# Fitting a minibinder to a helical face of MazF

This site on MazF, a bacterial mRNA-cleaving toxin from Pseudomonadota, is chemically mixed. One helix presents alanines, a proline and an isoleucine among polar and charged side chains, with a strand and loops alongside. A partner has to cover the nonpolar surface while accommodating the polar groups scattered through it. No assay stands behind what follows: every structure and every effect on binding is a model's prediction.

Target sequence: MALLYQPRPGEVVMCDFQGYVAPEMIKRRPVVVLARNRRNRQLVTVVPLSTTAPNPLEAYHHQLAQSPLPNAQGIACWAKCDMVATVSLARLDRCKAGRGKYVAPMLPTPDLASIRAGVAIALGVP

Starting binder, 89 residues: GDEEEDEEGGGERMSPAIRAIFREALRAYKASLERILRKMKLKRLRRELARLARRFQRAIDRNNARATVRRHAKLSRFWGRVLRLRAAQ

Folding the sequences together gives this model.
Amino acid sequence: MALLYQPRPGEVVMCDFQGYVAPEMIKRRPVVVLARNRRNRQLVTVVPLSTTAPNPLEAYHHQLAQSPLPNAQGIACWAKCDMVATVSLARLDRCKAGRGKYVAPMLPTPDLASIRAGVAIALGVP
Amino acid sequence: GDEEEDEEGGGERMSPAIRAIFREALRAYKASLERILRKMKLKRLRRELARLARRFQRAIDRNNARATVRRHAKLSRFWGRVLRLRAAQ
């Protein structure tokens, strides 16, 4: 179900990457919203989250202090900042937290700031 | 002691934009950790935070990319430790 609101930076939502080509993300994945698009309210920039440890671990990977995922609490979770993407709200939905329960958890400010640093590292910004 | 300033020659310089991003990360960690550790009355960990923050700030100010990334990672691990400790209460 597409989001009916533009999520805030730090919100964790599910993103359907249907139509992408492997080895891009091609499945439904949790993402964190990094930025809203100021010129197009239907767009946000996101970074995917994974419970699979990156191998090798690169400088642009950030391990979250705590998993924000309702169905994976207590499990290690990483932001893959090199896979930053701008997507339509039509791809987004809240995270399922139980039968009929949907949430959009908010990352703590330090984790969001660290993800921004990870994206800058990944893009090689001078 | 502060003996971690001998990594000369290994670090690239950062642009002002990259330095600003790391400064914001440092500010965010300090603000959140100071609030949490004060509420938990964990004075020893507040002293450790001050040490970690000082070293991170120094790496940024010296414009040493490798040291900055390393110090950011150390503070990030400390952040994770504190949150896990709070959750265990």

The binder meets the site mainly with its first and third helices. Each mutant is made from, and compared with, the parent sequence, meaning the best design up to that point.

## S15→T/H72→W

If you make S15→T/H72→W in this binder, predicted binding stays about level, and the parent sequence stands. The tryptophan trades histidine's hydrogen bond to target S114 for one to the target A59 backbone, and reaches target A117 and I121. Meanwhile, the threonine loses serine's hold on target P126. A gain and a loss may be cancelling, but the pair cannot tell us.

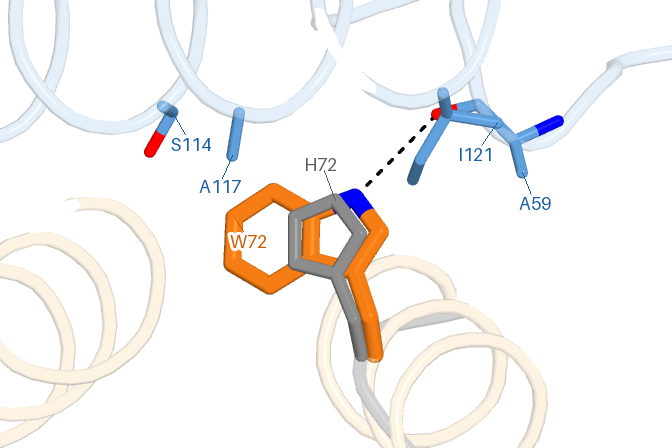
H72→W near target A59, S114, A117 and I121, with the old binder laid onto the new pose, the old side chain gray, the new one orange and target residues blue. In every panel, a dashed line is a polar contact in that particular model; the text counts only contacts that most of the models share.

## W79→D

The predicted outcome for W79→D, compared with the parent sequence, is a large loss. The indole lies against target A65, P108 and P110 and hydrogen-bonds to target D111. With aspartate there, the binder cannot be placed reliably. Presumably it loses a broad packing surface and brings one negative charge close to another.

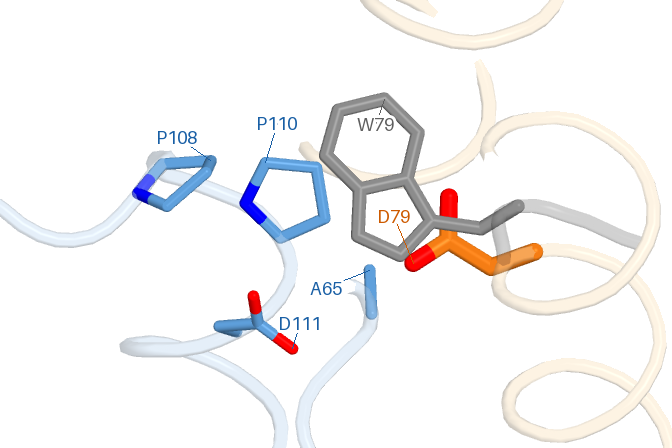
W79→D with target A65, P108, P110 and D111.

## S15→R/A28→E

S15→R/A28→E is predicted to destabilize the complex. Arginine gives up serine's hydrogen bond to the target P126 backbone, and glutamate touches target P110 but no longer T109. Binder S32 and L83 also lose their contacts. Either mutation could be responsible.

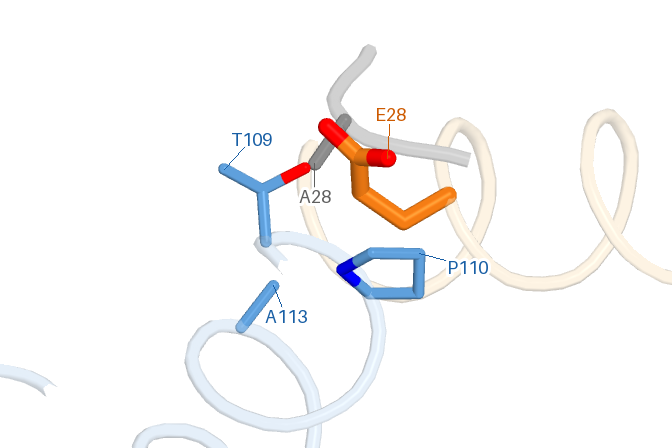
A28→E with target T109, P110 and A113.

## A28→T

A28→T, placed in the parent sequence, shifts predicted binding sharply for the worse. The alanine methyl rests on target T109 and P110, at the start of the target helix, and the mutant has no dependable docking. I suspect that this close approach poorly accommodates a branched, partly polar side chain.

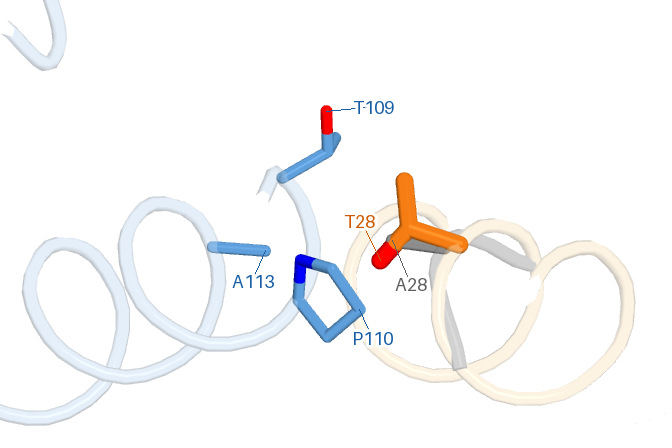
A28→T with target T109, P110 and A113.

## A28→F/H72→N

Against the target, A28→F/H72→N makes for a far worse predicted binder. A ring replaces the methyl beside target T109 and P110, and a small amide replaces the histidine on target S114. Crowding at binder position 28 is plausible, but with paired mutations and no trustworthy complex, the cause stays open.

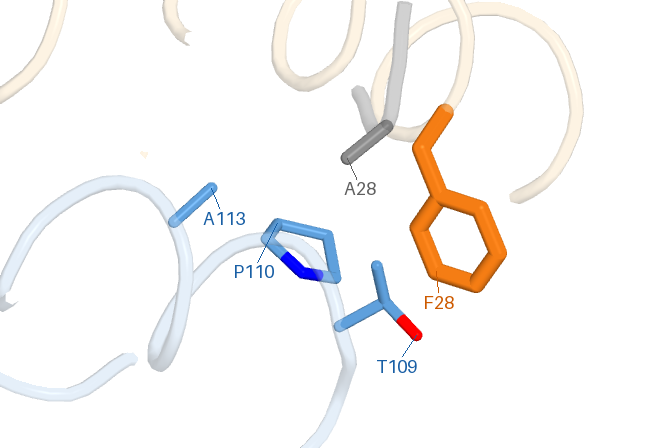
A28→F with target T109, P110 and A113.

## S32→V/S76→F

Make S32→V/S76→F, and computed binding falls steeply. In the parent sequence, binder S32 sits against target P110, while binder S76 only grazes target H62 and Q63. Both replacements add bulk that may hold the surfaces apart, although the mutant's placement is too uncertain to show this.

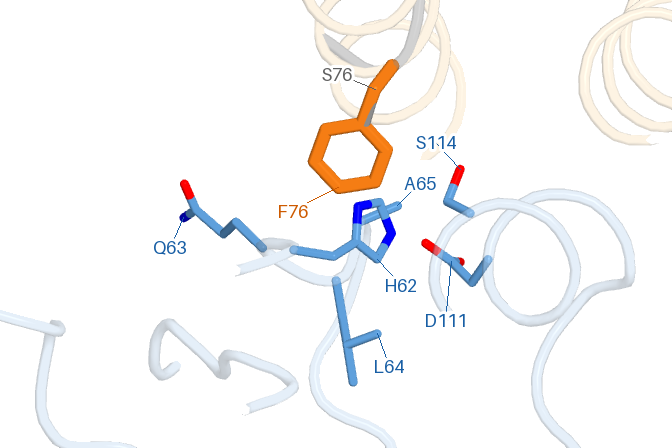
S76→F, laid onto the parent sequence's pose, with target H62, Q63, L64, A65, D111 and S114.

## A28→I/S32→Y

For A28→I/S32→Y, the predicted result against the parent sequence is a loss. Isoleucine still meets target T109 and P110, and tyrosine extends from target P110 to A65. However, the binder moves, and its H72 comes away from target S114. The larger residues seem to fit at a cost elsewhere. This pair fares less badly than threonine alone, so size at binder position 28 is not the whole story.

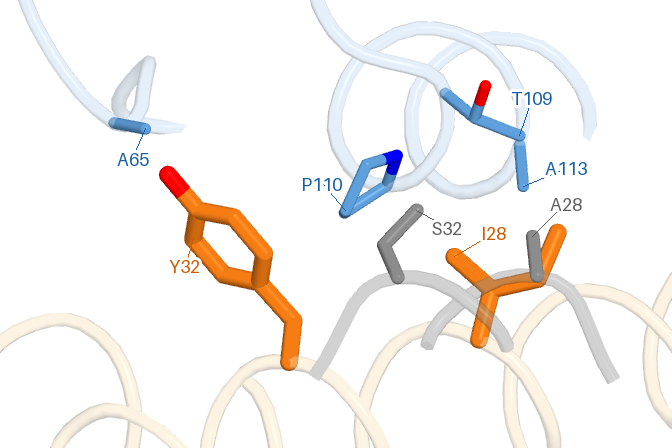
A28→I/S32→Y with target A65, T109, P110 and A113.

## A28→G/L83→K

A28→G/L83→K severely destabilizes the modelled complex, leaving no convincing bound arrangement. Glycine removes the methyl that meets target T109 and P110 and tends to loosen a helix. Lysine puts a charge where leucine leans on target Q66. Either change could do the damage.

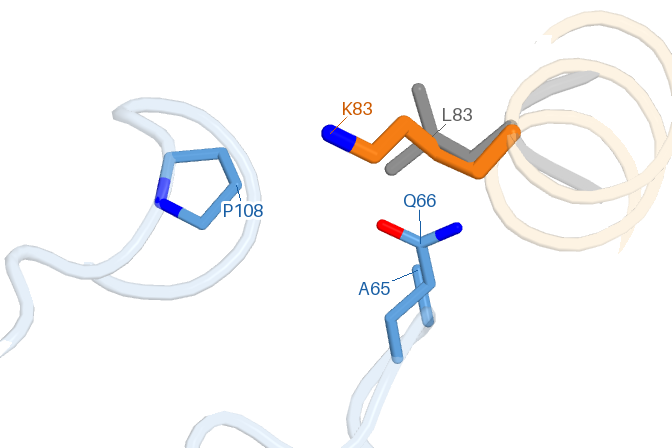
L83→K, laid onto the parent sequence's pose, with target A65, Q66 and P108.

## Y29→F/R84→I

Y29→F/R84→I, introduced into the parent sequence, leaves predicted binding about where it was and is not kept. Tyrosine touches target P110 and hydrogen-bonds to S114; phenylalanine, in a shifted pose, lies against target H62 and S114. Binder position 84 loses only a glancing contact with target A65 and Q66. New ring packing may offset the missing hydroxyl.

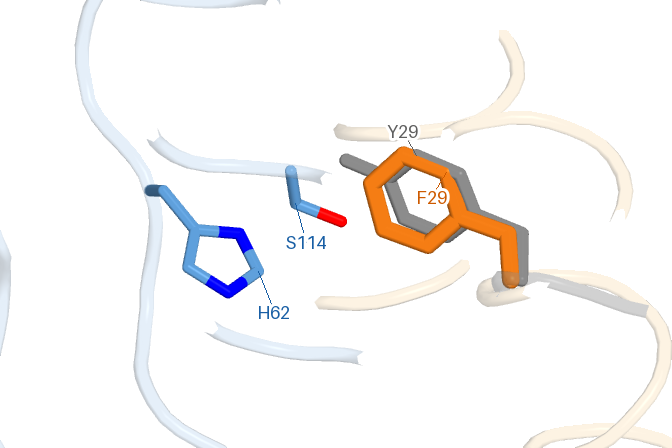
Y29→F with target H62 and S114, the old binder laid onto the new pose.

## W79→R

W79→R is expected to make a worse binder. Arginine forms a salt bridge with target D111 and a hydrogen bond to the target Q63 backbone, but the indole's packing against target A65, P108 and P110 disappears and the binder shifts. Complementary charge apparently does not repay the loss of a broad, flat ring.

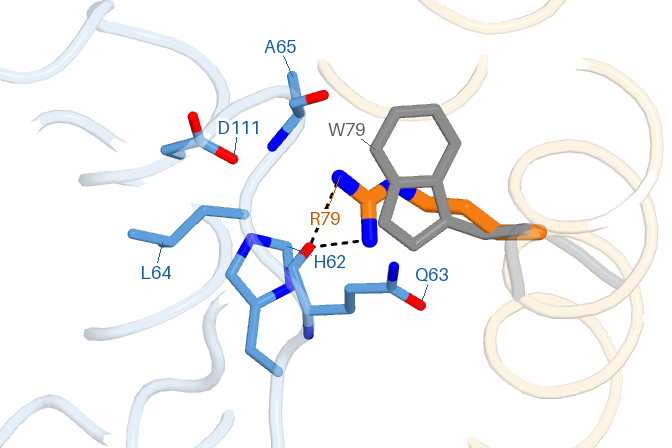
W79→R with target H62, Q63, L64, A65 and D111, the old binder laid onto the new pose.

## I18→A

If you make I18→A, predicted binding goes down. Isoleucine reaches target A120 and V125, whereas alanine merely brushes target V125 and P126. Binder S15 gains a backbone-to-backbone hydrogen bond with target P126, but the lost hydrophobic contact probably matters more.

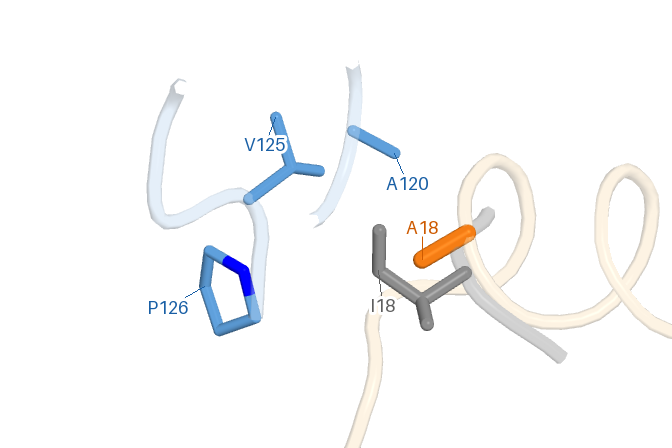
I18→A with target A120, V125 and P126.

## F22→I

The computed outcome for F22→I is a wash, so the parent sequence stays. Phenylalanine covers target A117 and I121, while isoleucine hardly reaches A117. The binder resettles, its I21 and Y29 gaining contacts as its I18, A25 and A28 lose some. That rearrangement may compensate for the missing ring.

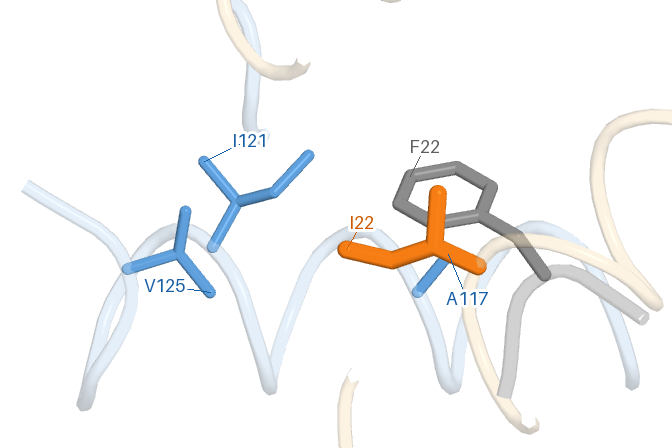
F22→I with target A117, I121 and V125.

## A25→I/S32→Y

A25→I/S32→Y is predicted to destabilize the complex badly. Small residues facing target A113 and P110 both become bulky, and no reliable pose emerges. The same tyrosine still allows docking when paired with A28→I, which casts suspicion on binder I25 without isolating it.

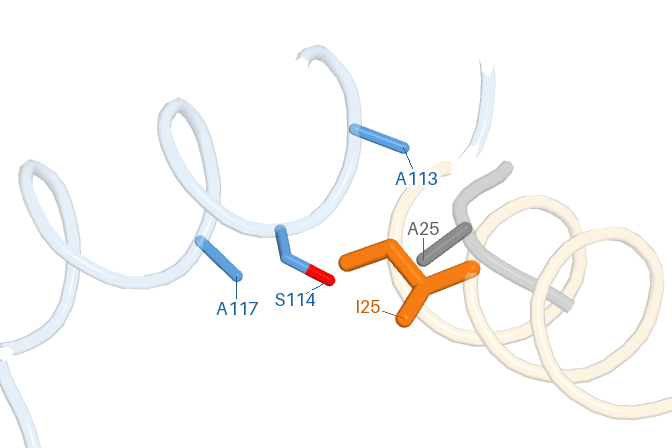
A25→I with target A113, S114 and A117.

## W79→G

Putting W79→G into the parent sequence shifts modelled binding very unfavorably. Glycine has no side chain to offer target A65, P108, P110 or D111, and the binder has no well-defined seat. Helix weakening may contribute, but the loss shared by glycine, aspartate and arginine is the indole, which points to its packing as the important feature.

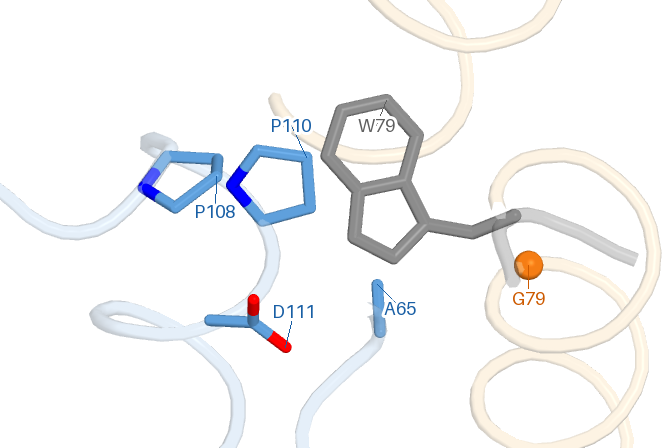
W79→G with target A65, P108, P110 and D111.

## H72→F

Against the target, H72→F makes for a better predicted binder and becomes the parent sequence. Histidine's contact and hydrogen bond with target S114 give way to packing against target A117 and I121, a nonpolar patch that probably suits a phenyl ring. As the pose adjusts, binder Y29 hydrogen-bonds to target H62 and binder I21 meets target R116, while binder I18, A25 and A28 shed contacts. Tryptophan reaches the same patch without a net gain, but it is larger and comes paired with S15→T.

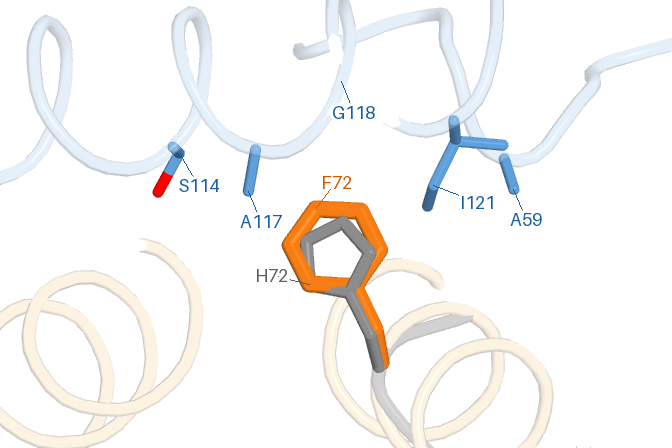
H72→F with target A59, S114, A117, G118 and I121, the old binder laid onto the new pose.

## A25→E

Make A25→E in this new parent sequence, and predicted binding drops drastically. The alanine only skims target A113, S114 and A117, yet the glutamate mutant cannot be docked with confidence. Light contact need not mean spare room: a long, charged side chain is probably hard to fit or hydrate between these helices.

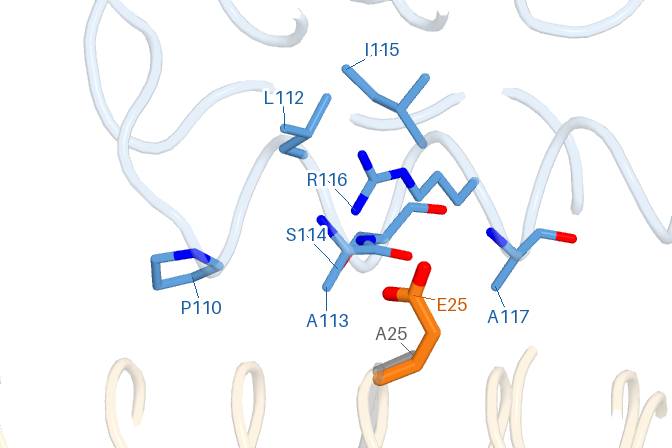
A25→E, laid onto the parent sequence's pose, with target residues including A113, S114 and A117.

## E3→D/S32→A

The predicted outcome for E3→D/S32→A, relative to the parent sequence, is a gain, and both mutations carry forward. Alanine keeps serine's contact with target P110. Binder A28 regains target T109, and binder Y29 and F72 add a hydrogen bond and packing, respectively, at target S114. Alanine favors helices and suits a proline ring, while binder position 3 makes no lasting contact in either form. That makes S32→A the likelier contributor, although it is not tested alone.

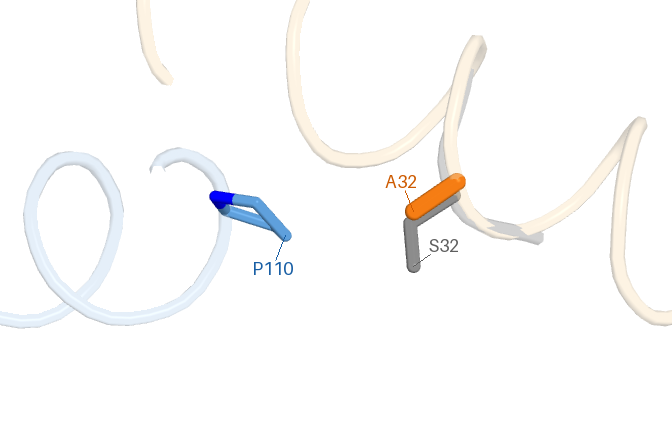
S32→A with target P110.

## Y29→N

Y29→N stabilizes the modelled complex and joins the parent sequence. Tyrosine lies against target H62 and S114 and hydrogen-bonds to both. Asparagine leaves target H62, keeps a bond to S114 and adds one to the P110 backbone, while binder A25 settles back onto target A113. My reading is that the short amide satisfies polar groups on the target helix while letting the binder sit closer.

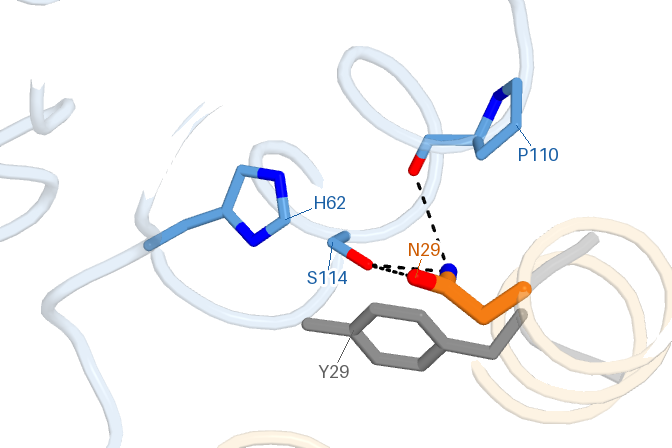
Y29→N with target H62, P110 and S114.

## F72→K

F72→K, placed in the parent sequence, shifts predicted binding far downward and is discarded. Like phenylalanine, lysine touches target A117 and I121, and it adds hydrogen bonds to the target backbone at A59 and H61. However, it leaves target S114, and binder W79 loses target P110. These contacts hardly explain so large a drop; the cost of partly burying a charge may account for it.

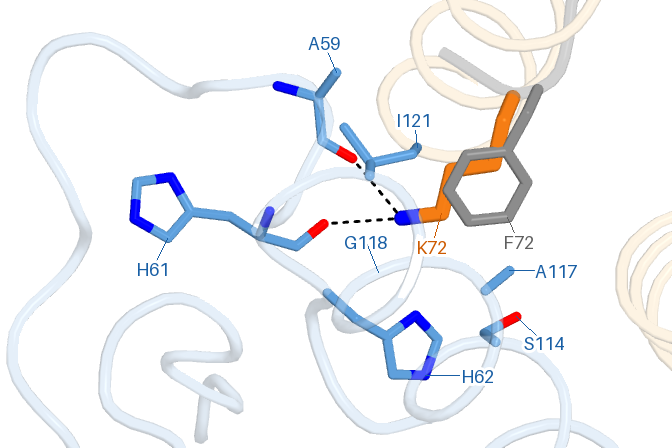
F72→K with target residues including A59, H61, S114, A117 and I121.

## E3→D/Y29→N/S32→A/H72→F

The best design overall carries E3→D/Y29→N/S32→A/H72→F. Its interface is modelled with confidence, and it is predicted to bind far better than the starting binder.

Final sequence: GDDEEDEEGGGERMSPAIRAIFREALRANKAALERILRKMKLKRLRRELARLARRFQRAIDRNNARATVRRFAKLSRFWGRVLRLRAAQ

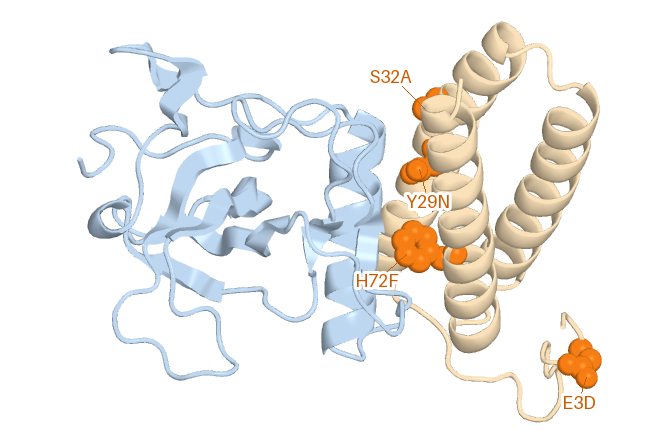
The whole final complex, with the target pale blue, the binder pale orange and the side chains that differ from the start as orange spheres.

## What this face of MazF wants

The predictions favor a first binder helix that lies close to the target. That means alanines at binder positions 25, 28 and 32, facing target T109, P110 and A113, with a short amide at binder position 29 to hydrogen-bond to target S114 and the P110 backbone.

Around this close approach they favor larger hydrophobic side chains. Binder W79 spans target H62, A65 and P110, binder F72 covers target S114, A117 and I121, and binder I18 reaches target V125 and P126. Binder I21, F22 and L83 extend the packing, and position 22 also tolerates isoleucine.

They disfavor charge at binder positions 25 and 72, trimming I18, and replacing W79, even for a salt bridge. Extra bulk at binder positions 25, 28 and 32 also looks risky, though much of that evidence comes from paired mutations. In these models, a new hydrogen bond seems worth having when it preserves the close fit and the nonpolar packing around it.